Engineer: The target is 30S ribosome-binding factor RbfA from an unclassified Hydrogenobaculum: MSKQKDMLKRTIEKEVANILVKDIENIPGFVTVNGVLLSEDGKNVLISISVLEKDKEDAVLKRLQSARDYIRHLLAKRIKTKSLPKIDFVVSKED

The starting antibody Fv, with its heavy chain (HC) and light chain (LC) each numbered sequentially, is: VH: DVQLQESGPGLVKPSQSLSLTCTVTGYSITKRYRWNWIRQFPGNELEWMGYISYSGSTNYNPSLKSRISITRDTSKNQFFLQLNPVTTEDTATYYCARNRRSLGDFFYWGQGTLVTVSA VL: DIKMTQSPSLMSASPGEKVTMTCSASSSSILFYWYQQKPRSSPKPWIYLVSNLASGVPARFSGSGSGTSYSLTISSMEAEDAATYYCQQYSGLLATFGAGTKLEIK

Backbone model:
């Protein structure tokens, strides 16, 4: 993993966390952004989250997945990149 | 190690209820993951029907929402499918499957059980 | 309301040929998977998260794609690869399968 990819991952992690707090309404649980996984070709990013309330985990994922294109749009404005990866959301630490 | 096995009647009459059981061994259905029903029609098309999660939350394919119920008995480590009412178009092989919580891939499948809906 | 188009529905390849099959979807979700199914068996996980091979899958298989367009490639066809391959996407907590590509050996 290059240093440039590591910096991009940290920037995405920070900016998505801010977007979820400030710009996305009706998230039905408490969400923490835990990290990102960037694909080798740089075209795809998975944003890893945790949800405090286990019984609300599915509802939060559904809400974030419904907004993924909007979140990507906001993220592109904040990072000011010419080519932002497609994004999606997963819960951290699949066993 | 983890095994899923479907059971239930193989023949159901139209307008009646289809009921199936998935028995899970080697892993507790309340610990993690989503516990799914998937069916395969005679033309080989696959349809995801719904799940019950480790927390007991359910989620159903909108095409089935008025007819489907997925429940569980955690003491027996089983989860159940009910589809009511059925028609001959519900004839299919029914699988239970576990997917990883948020990834939505189906890594463990049962062997499948054929259900024929016929008068 | 995800629609998936898997192409072709049927194809043949001789041993050693390169095989490519495609899947397109109306959703831009990148939670995307491939399954192999042989007669009288349940589907087997084959490729997960677009490009990762499941355990035991030969290295001649690869997957690629992003957004709405995905492919599975076999670099050199072997007789054991004859099977039906299904793509599957996960979006909004809904799993949707393609109709399958049946791959036969010539």
């Amino acid at each position: 993993m290059s240093k440039q990819k590591d910096m991009l991952k940290r920037t995405i992690e920070k900016e998505v966390a801010n977007i979820l707090v400030k710009d996305i309404e009706n998230i039905p649980g408490f969400v923490t952004v835990n990290g990102v996984l960037l694909s080798e070709d740089g075209k795809n990013v998975l944003i890893s989250i945790s949800v405090l309330e286990k019984d609300k985990e599915d509802a939060v994922l559904k809400r974030l997945q419904s907004a993924r294109d909007y979140i990507r749009h906001l993220l592109a404005k904040r990072i000011k990149t010419k080519s932002l990866p497609k994004i999606d959301f997963v819960v951290s630490k699949e066993d | 190690d983890v095994q899923l096995q479907e059971s239930g009647p193989g023949l159901v009459k139209p307008s009646q209820s289809l009921s199936l059981t998935c028995t899970v061994t080697g892993y507790s259905i309340t610990k993690r993951y989503r516990w799914n029903w998937i069916r395969q029609f005679p033309g080989n098309e696959l349809e995801w029907m719904g799940y019950i999660s480790y927390s007991g939350s359910t989620n159903y394919n909108p095409s089935l929402k008025s007819r489907i119920s997925i429940t569980r008995d955690t003491s027996k480590n089983q989860f159940f499918l009910q589809l009511n009412p059925v028609t001959t178009e519900d004839t299919a092989t029914y699988y239970c499957a576990r997917n990883r919580r948020s990834l939505g891939d189906f890594f463990y499948w049962g062997q499948g059980t054929l259900v024929t809906v016929s008068a | 309301d995800i629609k998936m188009t898997q192409s072709p529905s049927l194809m043949s390849a001789s041993p050693g040929e390169k095989v490519t099959m495609t899947c397109s979807a109306s959703s831009s979700s990148i939670l995307f998977y491939w399954y192999q199914q042989k007669p009288r068996s349940s589907p087997k996980p084959w490729i997960y998260l677009v490009s990762n091979l499941a355990s035991g899958v030969p290295a001649r298989f690869s997957g690629s794609g992003s957004g709405t367009s995905y492919s599975l490639t076999i670099s050199s066809m072997e007789a054991e690869d004859a099977a039906t391959y299904y793509c599957q996407q996960y979006s909004g907590l809904l799993a949707t399968f393609g109709a399958g590509t049946k791959l036969e050996i010539k």

Analyst: All structures here, and all verdicts on whether binding rises, falls or holds, are computed rather than measured.

Engineer: The first design pairs Y to K at HC position 33 with S to N at LC position 91. What happens?

Analyst: HC Y33 grazes target E94 and D95, and LC S91 hydrogen-bonds to target R68. The modelled interaction gets much weaker. No reliable pose emerges, so neither replacement can be singled out, and the starting design stays the baseline.

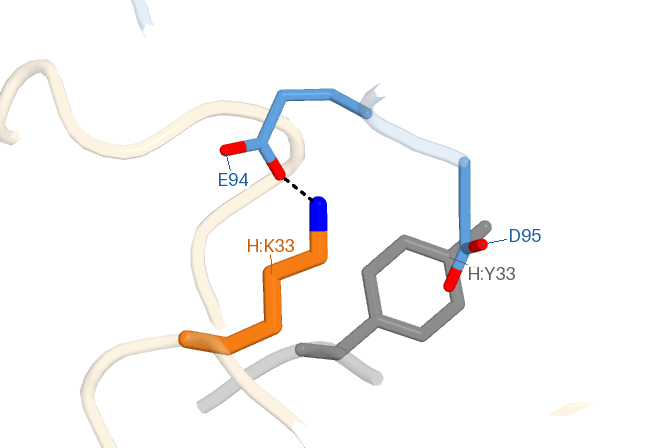
Y to K at HC position 33 near target E94 and D95, with the old side chain gray, the new one orange and target residues blue. The close-ups each come from a single predicted structure, whose polar contacts are dashed; some don't hold up in repeat predictions, and the text doesn't count them.

Engineer: What about L to R at LC position 31 with L to Y at LC position 93?

Analyst: LC L31 rests against target V90, and LC L93 against D58, L61 and K62 on a target helix. The pair is predicted to be harmful. The pose is uncertain, though larger, more polar side chains may fit poorly where the leucines sit.

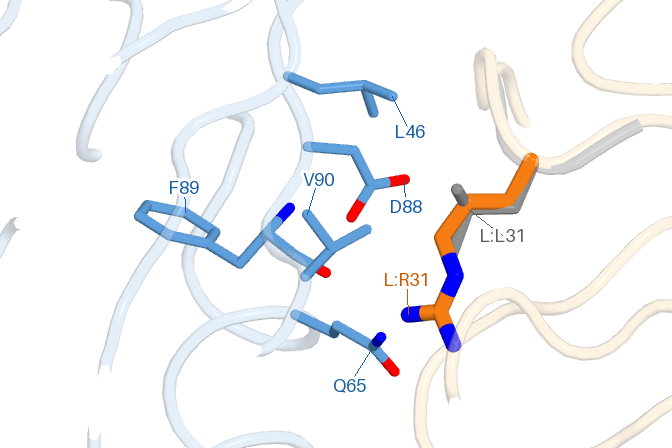
L to R at LC position 31, overlaid on the earlier pose, near target L46, D88 and V90.

Engineer: And L to F at HC position 103 with G to S at HC position 104?

Analyst: In the third HC loop, L103 touches target V90, while G104 has no lasting contact. This design is predicted to bind more tightly and becomes the baseline. HC F103 spreads over target V36, L37, L46, S48 and V90, a largely hydrophobic strand surface that plausibly suits an aromatic ring. HC S104 hydrogen-bonds to target K93. HC R100 also gains a salt bridge to target E57 and contacts with V91 and S92, while HC S102 loses its bond to the V91 backbone. Either replacement could be responsible.

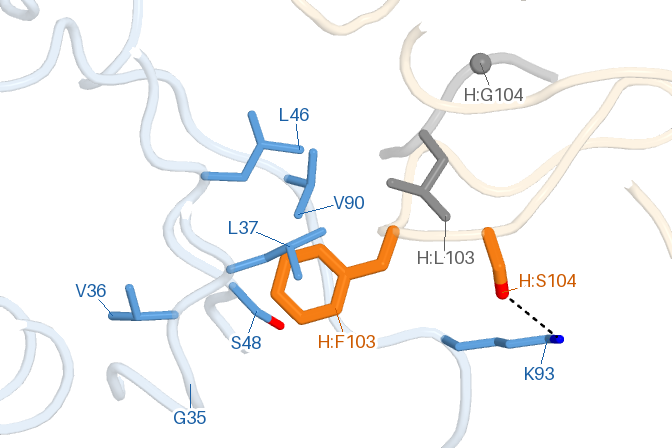
L to F at HC position 103 and G to S at 104, with the old binder overlaid on the new pose, near target V36, L37, L46, V90 and K93.

Engineer: From there, how does L to R at LC position 31 fare with G to S at LC position 92?

Analyst: LC L31 now lies against target L46 and V90, and LC G92 brushes target Q65. Predicted binding falls sharply. Without a dependable pose, the cause stays open.

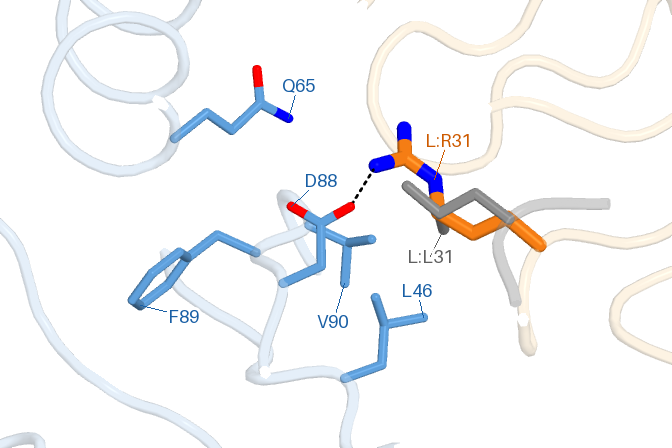
L to R at LC position 31 near target L46, D88 and V90.

Engineer: Next is R to H at HC position 100 with L to V at LC position 93.

Analyst: HC R100 pairs with target E57, touches V91 and bonds to the S92 backbone, while LC L93 covers target D58, L61 and K62. The modelled interaction gets far weaker. HC H100 keeps V91 and a hydrogen bond to E57, but LC V93 only skims K62, and HC Y51 loses target D58. Reduced contact with the helix may explain it, though the two replacements cannot be separated.

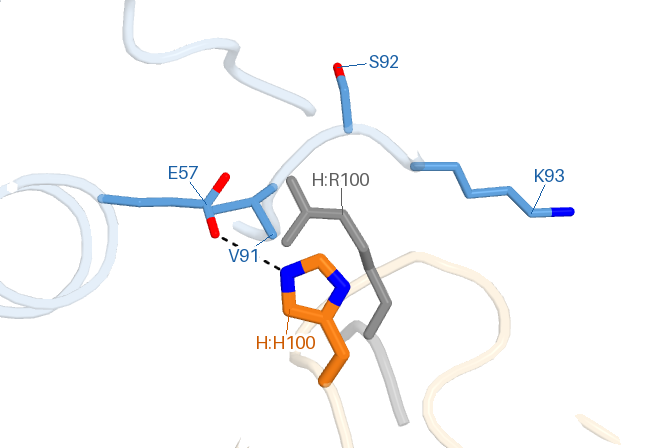
R to H at HC position 100 near target E57, V91 and S92.

Engineer: What does S to D at HC position 55 do?

Analyst: This serine in the second HC loop sits against target K54 and D55. The replacement is predicted to be very harmful. There is no trustworthy pose, but a new negative charge beside target D55 could cause repulsion.

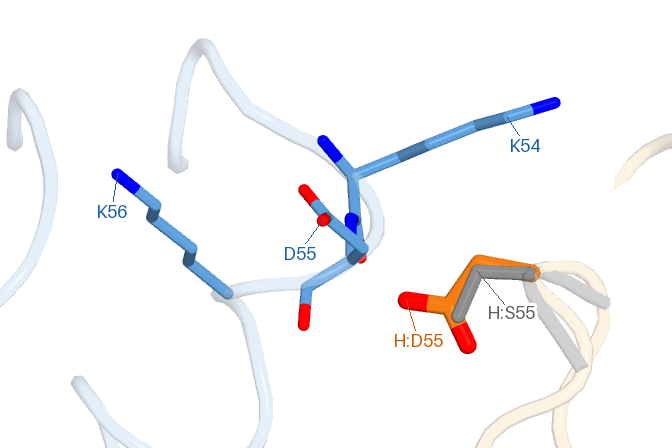
S to D at HC position 55, overlaid on the earlier pose, near target K54, D55 and K56.

Engineer: And L to R at LC position 31 by itself?

Analyst: The leucine contacts target L46 and V90. With arginine, the design is predicted to bind more weakly. LC R31 keeps both contacts and adds a salt bridge to target D88, but HC R100 loses its bridge to E57, and HC R32 and S55 lose target D95 and D55. The local gain apparently fails to offset disturbances elsewhere.

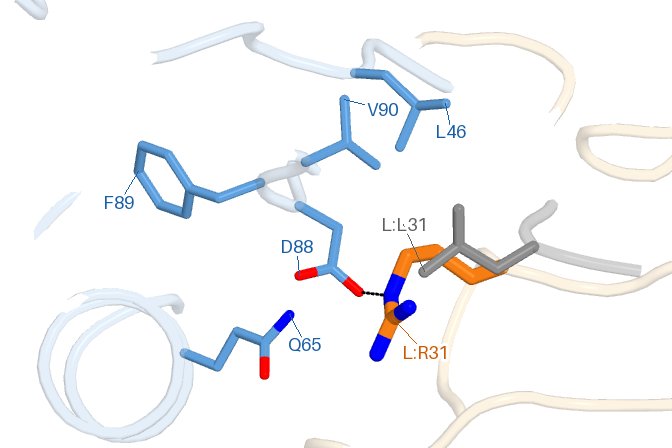
L to R at LC position 31 beside target L46, D88 and V90.

Engineer: How about R to Y at HC position 34?

Analyst: HC R34, in the first loop, forms a salt bridge with target D58. The modelled interaction gets weaker. The tyrosine lies against D58 and hydrogen-bonds to target E57, and the pose moves. HC S57 and LC S28 gain hydrogen bonds, but HC R32 and R100 lose their bridges to target D95 and E57. In this setting, the lost charge pairs probably outweigh the gains.

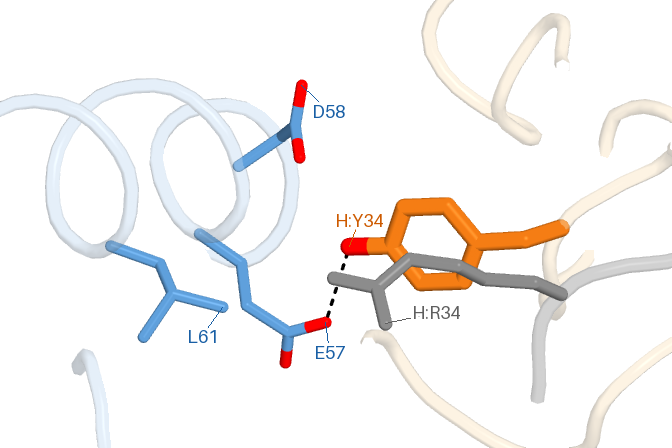
R to Y at HC position 34 near target E57, D58 and L61.

Engineer: Take Y to F at HC position 51 with S to G at HC position 102.

Analyst: HC Y51 leans on target D58 and hydrogen-bonds to it, and HC S102 touches target K93. The pair is predicted to be strongly harmful, with no settled pose. Phenylalanine lacks the bonding hydroxyl and glycine may loosen the loop, so either could contribute.

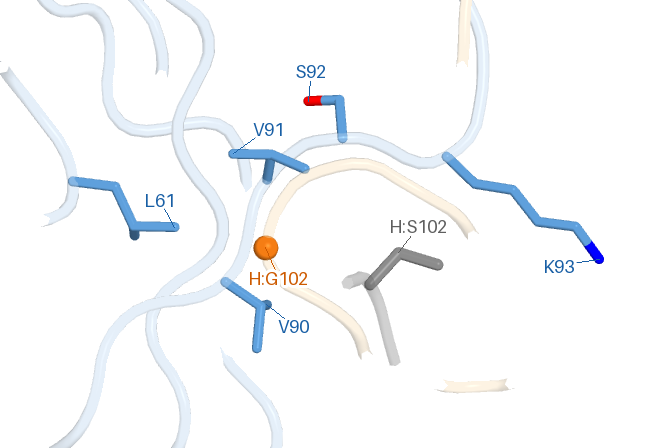
S to G at HC position 102, overlaid on the earlier pose, near target V90, V91 and K93.

Engineer: What if S to G at HC position 104 restores the original residue?

Analyst: That serine hydrogen-bonds to target K93. Without it, the design is predicted to bind much more weakly. Glycine makes no stable contact, the pose shifts, and HC R100 loses target E57 and V91. So serine matters alongside HC F103, perhaps by steadying the loop as well as bonding to the target.

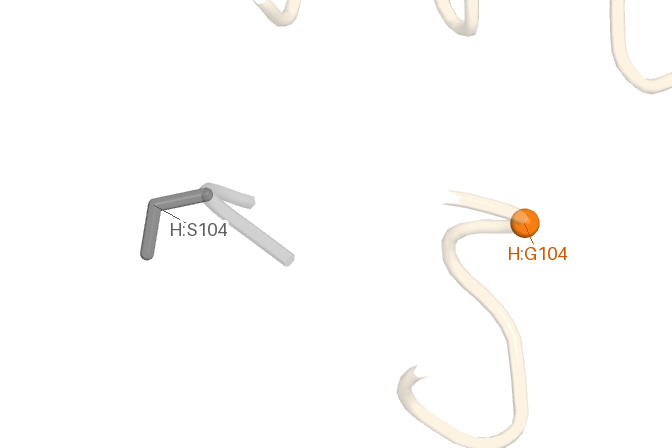
S to G at HC position 104, with the old binder overlaid on the new pose and no target residue close enough to draw.

Engineer: Now S to H at HC position 57 with L to K at LC position 31?

Analyst: HC S57 just reaches target D55 and D58, and LC L31 sits on target L46 and V90. The modelled interaction weakens greatly. HC H57 bonds to target K62, and LC K31 gives up V90 while pairing with D88 and bonding to the F89 backbone. The binder shifts, separating HC Y51 from target D58 and HC Y54 from K54, which may cost more than the new bonds return.

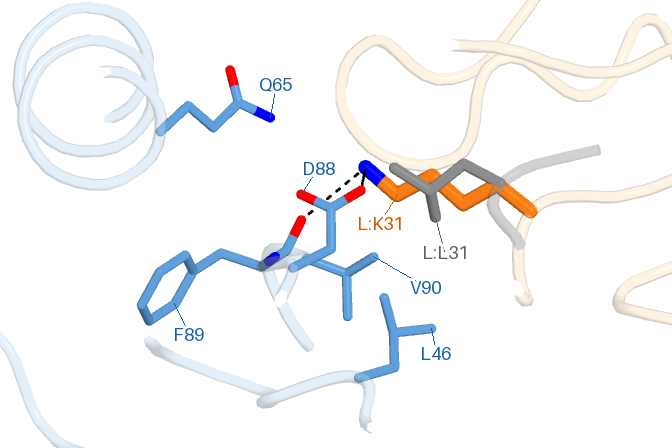
L to K at LC position 31 near target L46, D88, F89 and V90.

Engineer: What comes of Y to Q at HC position 54 with S to W at HC position 102?

Analyst: HC Y54 rests on target K54 and E57, and HC S102 on target K93. Much weaker binding is predicted. The pose is unresolved, so both the loss of the tyrosine ring and crowding by tryptophan remain guesses.

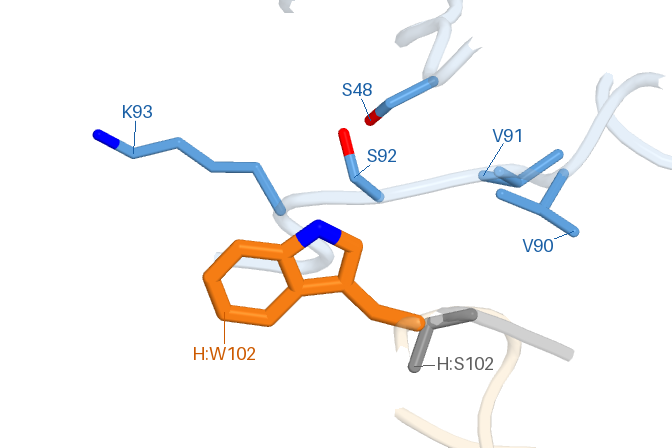
S to W at HC position 102 near target V90, V91 and K93.

Engineer: And L to K at LC position 31 with L to R at LC position 93?

Analyst: These leucines cover target L46 and V90 on the strands and D58, L61 and K62 on the helix. Replacing both is predicted to be highly harmful. No credible pose results, but charges may be poorly accommodated against these partly hydrophobic surfaces.

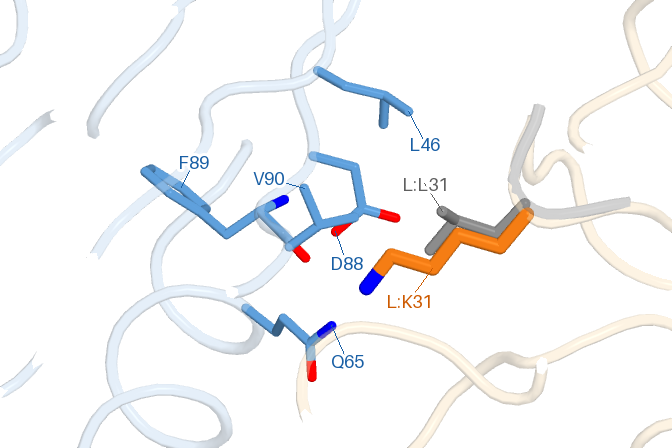
L to K at LC position 31, overlaid on the earlier pose, near target L46, D88 and V90.

Engineer: How does R to I at HC position 100 turn out?

Analyst: The arginine holds target E57 by a salt bridge and contacts V91 and the S92 backbone. The modelled interaction gets stronger, making this the baseline. HC I100 lies against target K93, and LC I30 gains contact with target K86, I87 and D88, although HC R32 and R101 lose salt bridges. Isoleucine may suit the lysine's hydrocarbon stem better than another positive charge does, but the contacts explain the gain only partly.

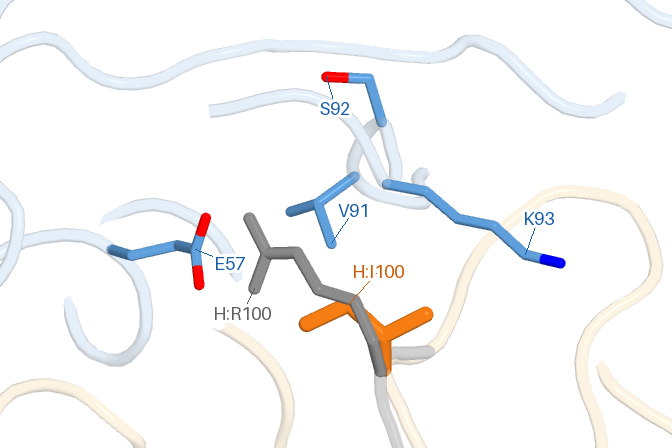
R to I at HC position 100 near target E57, V91 and K93.

Engineer: What about S to V at HC position 55 with G to S at LC position 92?

Analyst: HC S55 touches target K54, and LC G92 grazes target Q65. The pair is predicted to be harmless but brings no real gain, so the baseline stands. HC V55 adds target D55, and LC S92 brushes K62 and Q65. Both sites seem to have room for these small, uncharged side chains.

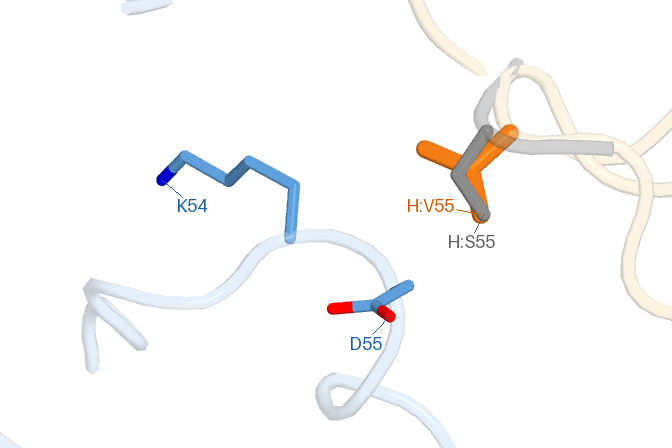
S to V at HC position 55 near target K54 and D55.

Engineer: And R to Y at HC position 34 with I to W at LC position 30?

Analyst: HC R34 pairs with target D58, while LC I30 contacts target N44, L46 and K86 through D88. This design is predicted to bind more tightly and becomes the baseline. HC Y34 again bonds to target E57 and touches D58. LC W30 extends across target L37, L38, S39, N44, V45 and L46, and LC L31 regains V90. Since the tyrosine alone is harmful on an earlier baseline, the broad tryptophan ring may supply the gain. However, it is never tried alone, and HC I100 could change how tyrosine fits.

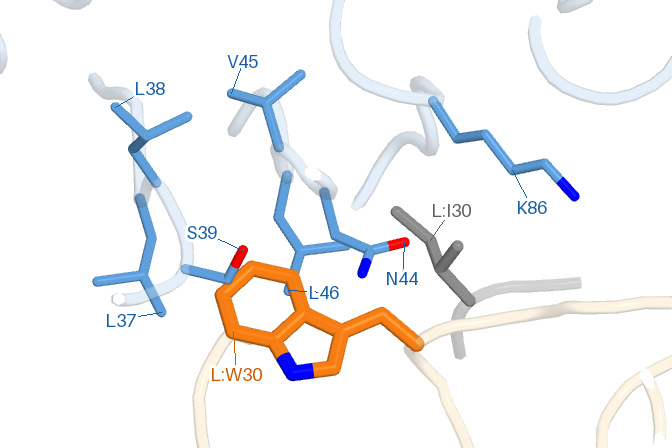
I to W at LC position 30 near target L37, L38, S39, N44, V45 and L46.

Engineer: Which design is best overall?

Analyst: That last one, which carries HC Y34, I100, F103 and S104 with LC W30. It has a confidently modelled interface and is predicted to bind far more tightly than the start: VH: DVQLQESGPGLVKPSQSLSLTCTVTGYSITKRYYWNWIRQFPGNELEWMGYISYSGSTNYNPSLKSRISITRDTSKNQFFLQLNPVTTEDTATYYCARNIRSFSDFFYWGQGTLVTVSA VL: DIKMTQSPSLMSASPGEKVTMTCSASSSSWLFYWYQQKPRSSPKPWIYLVSNLASGVPARFSGSGSGTSYSLTISSMEAEDAATYYCQQYSGLLATFGAGTKLEIK

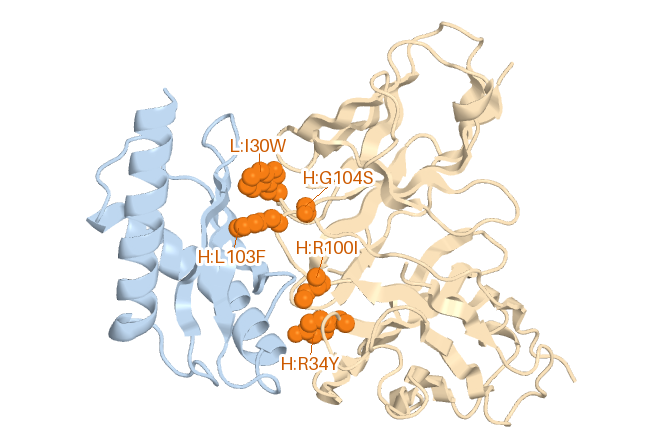
The final complex, with the target pale blue, the binder pale orange and side chains that differ from the start shown as orange spheres.

Engineer: What does this target want from a binder?

Analyst: The predictions favor broad hydrophobic cover of the target strands around L37, L46 and V90, with aromatics at HC 103 and LC 30 and leucine at LC 31. Near target K93, they favor isoleucine at HC 100 and serine at HC 104. Around target E57 and D58, the best design uses tyrosines at HC 34, 51 and 54 for packing and hydrogen bonds, with LC L93 against the helix. Its salt bridges run from HC R32 to target E57 and D95, and from HC R101 to target D88.

The predictions disfavor aspartate at HC 55, glycine at HC 104 and a positive charge at LC 31, even one that reaches target D88. Replacing LC L93 also looks risky, although it is only tried alongside other replacements.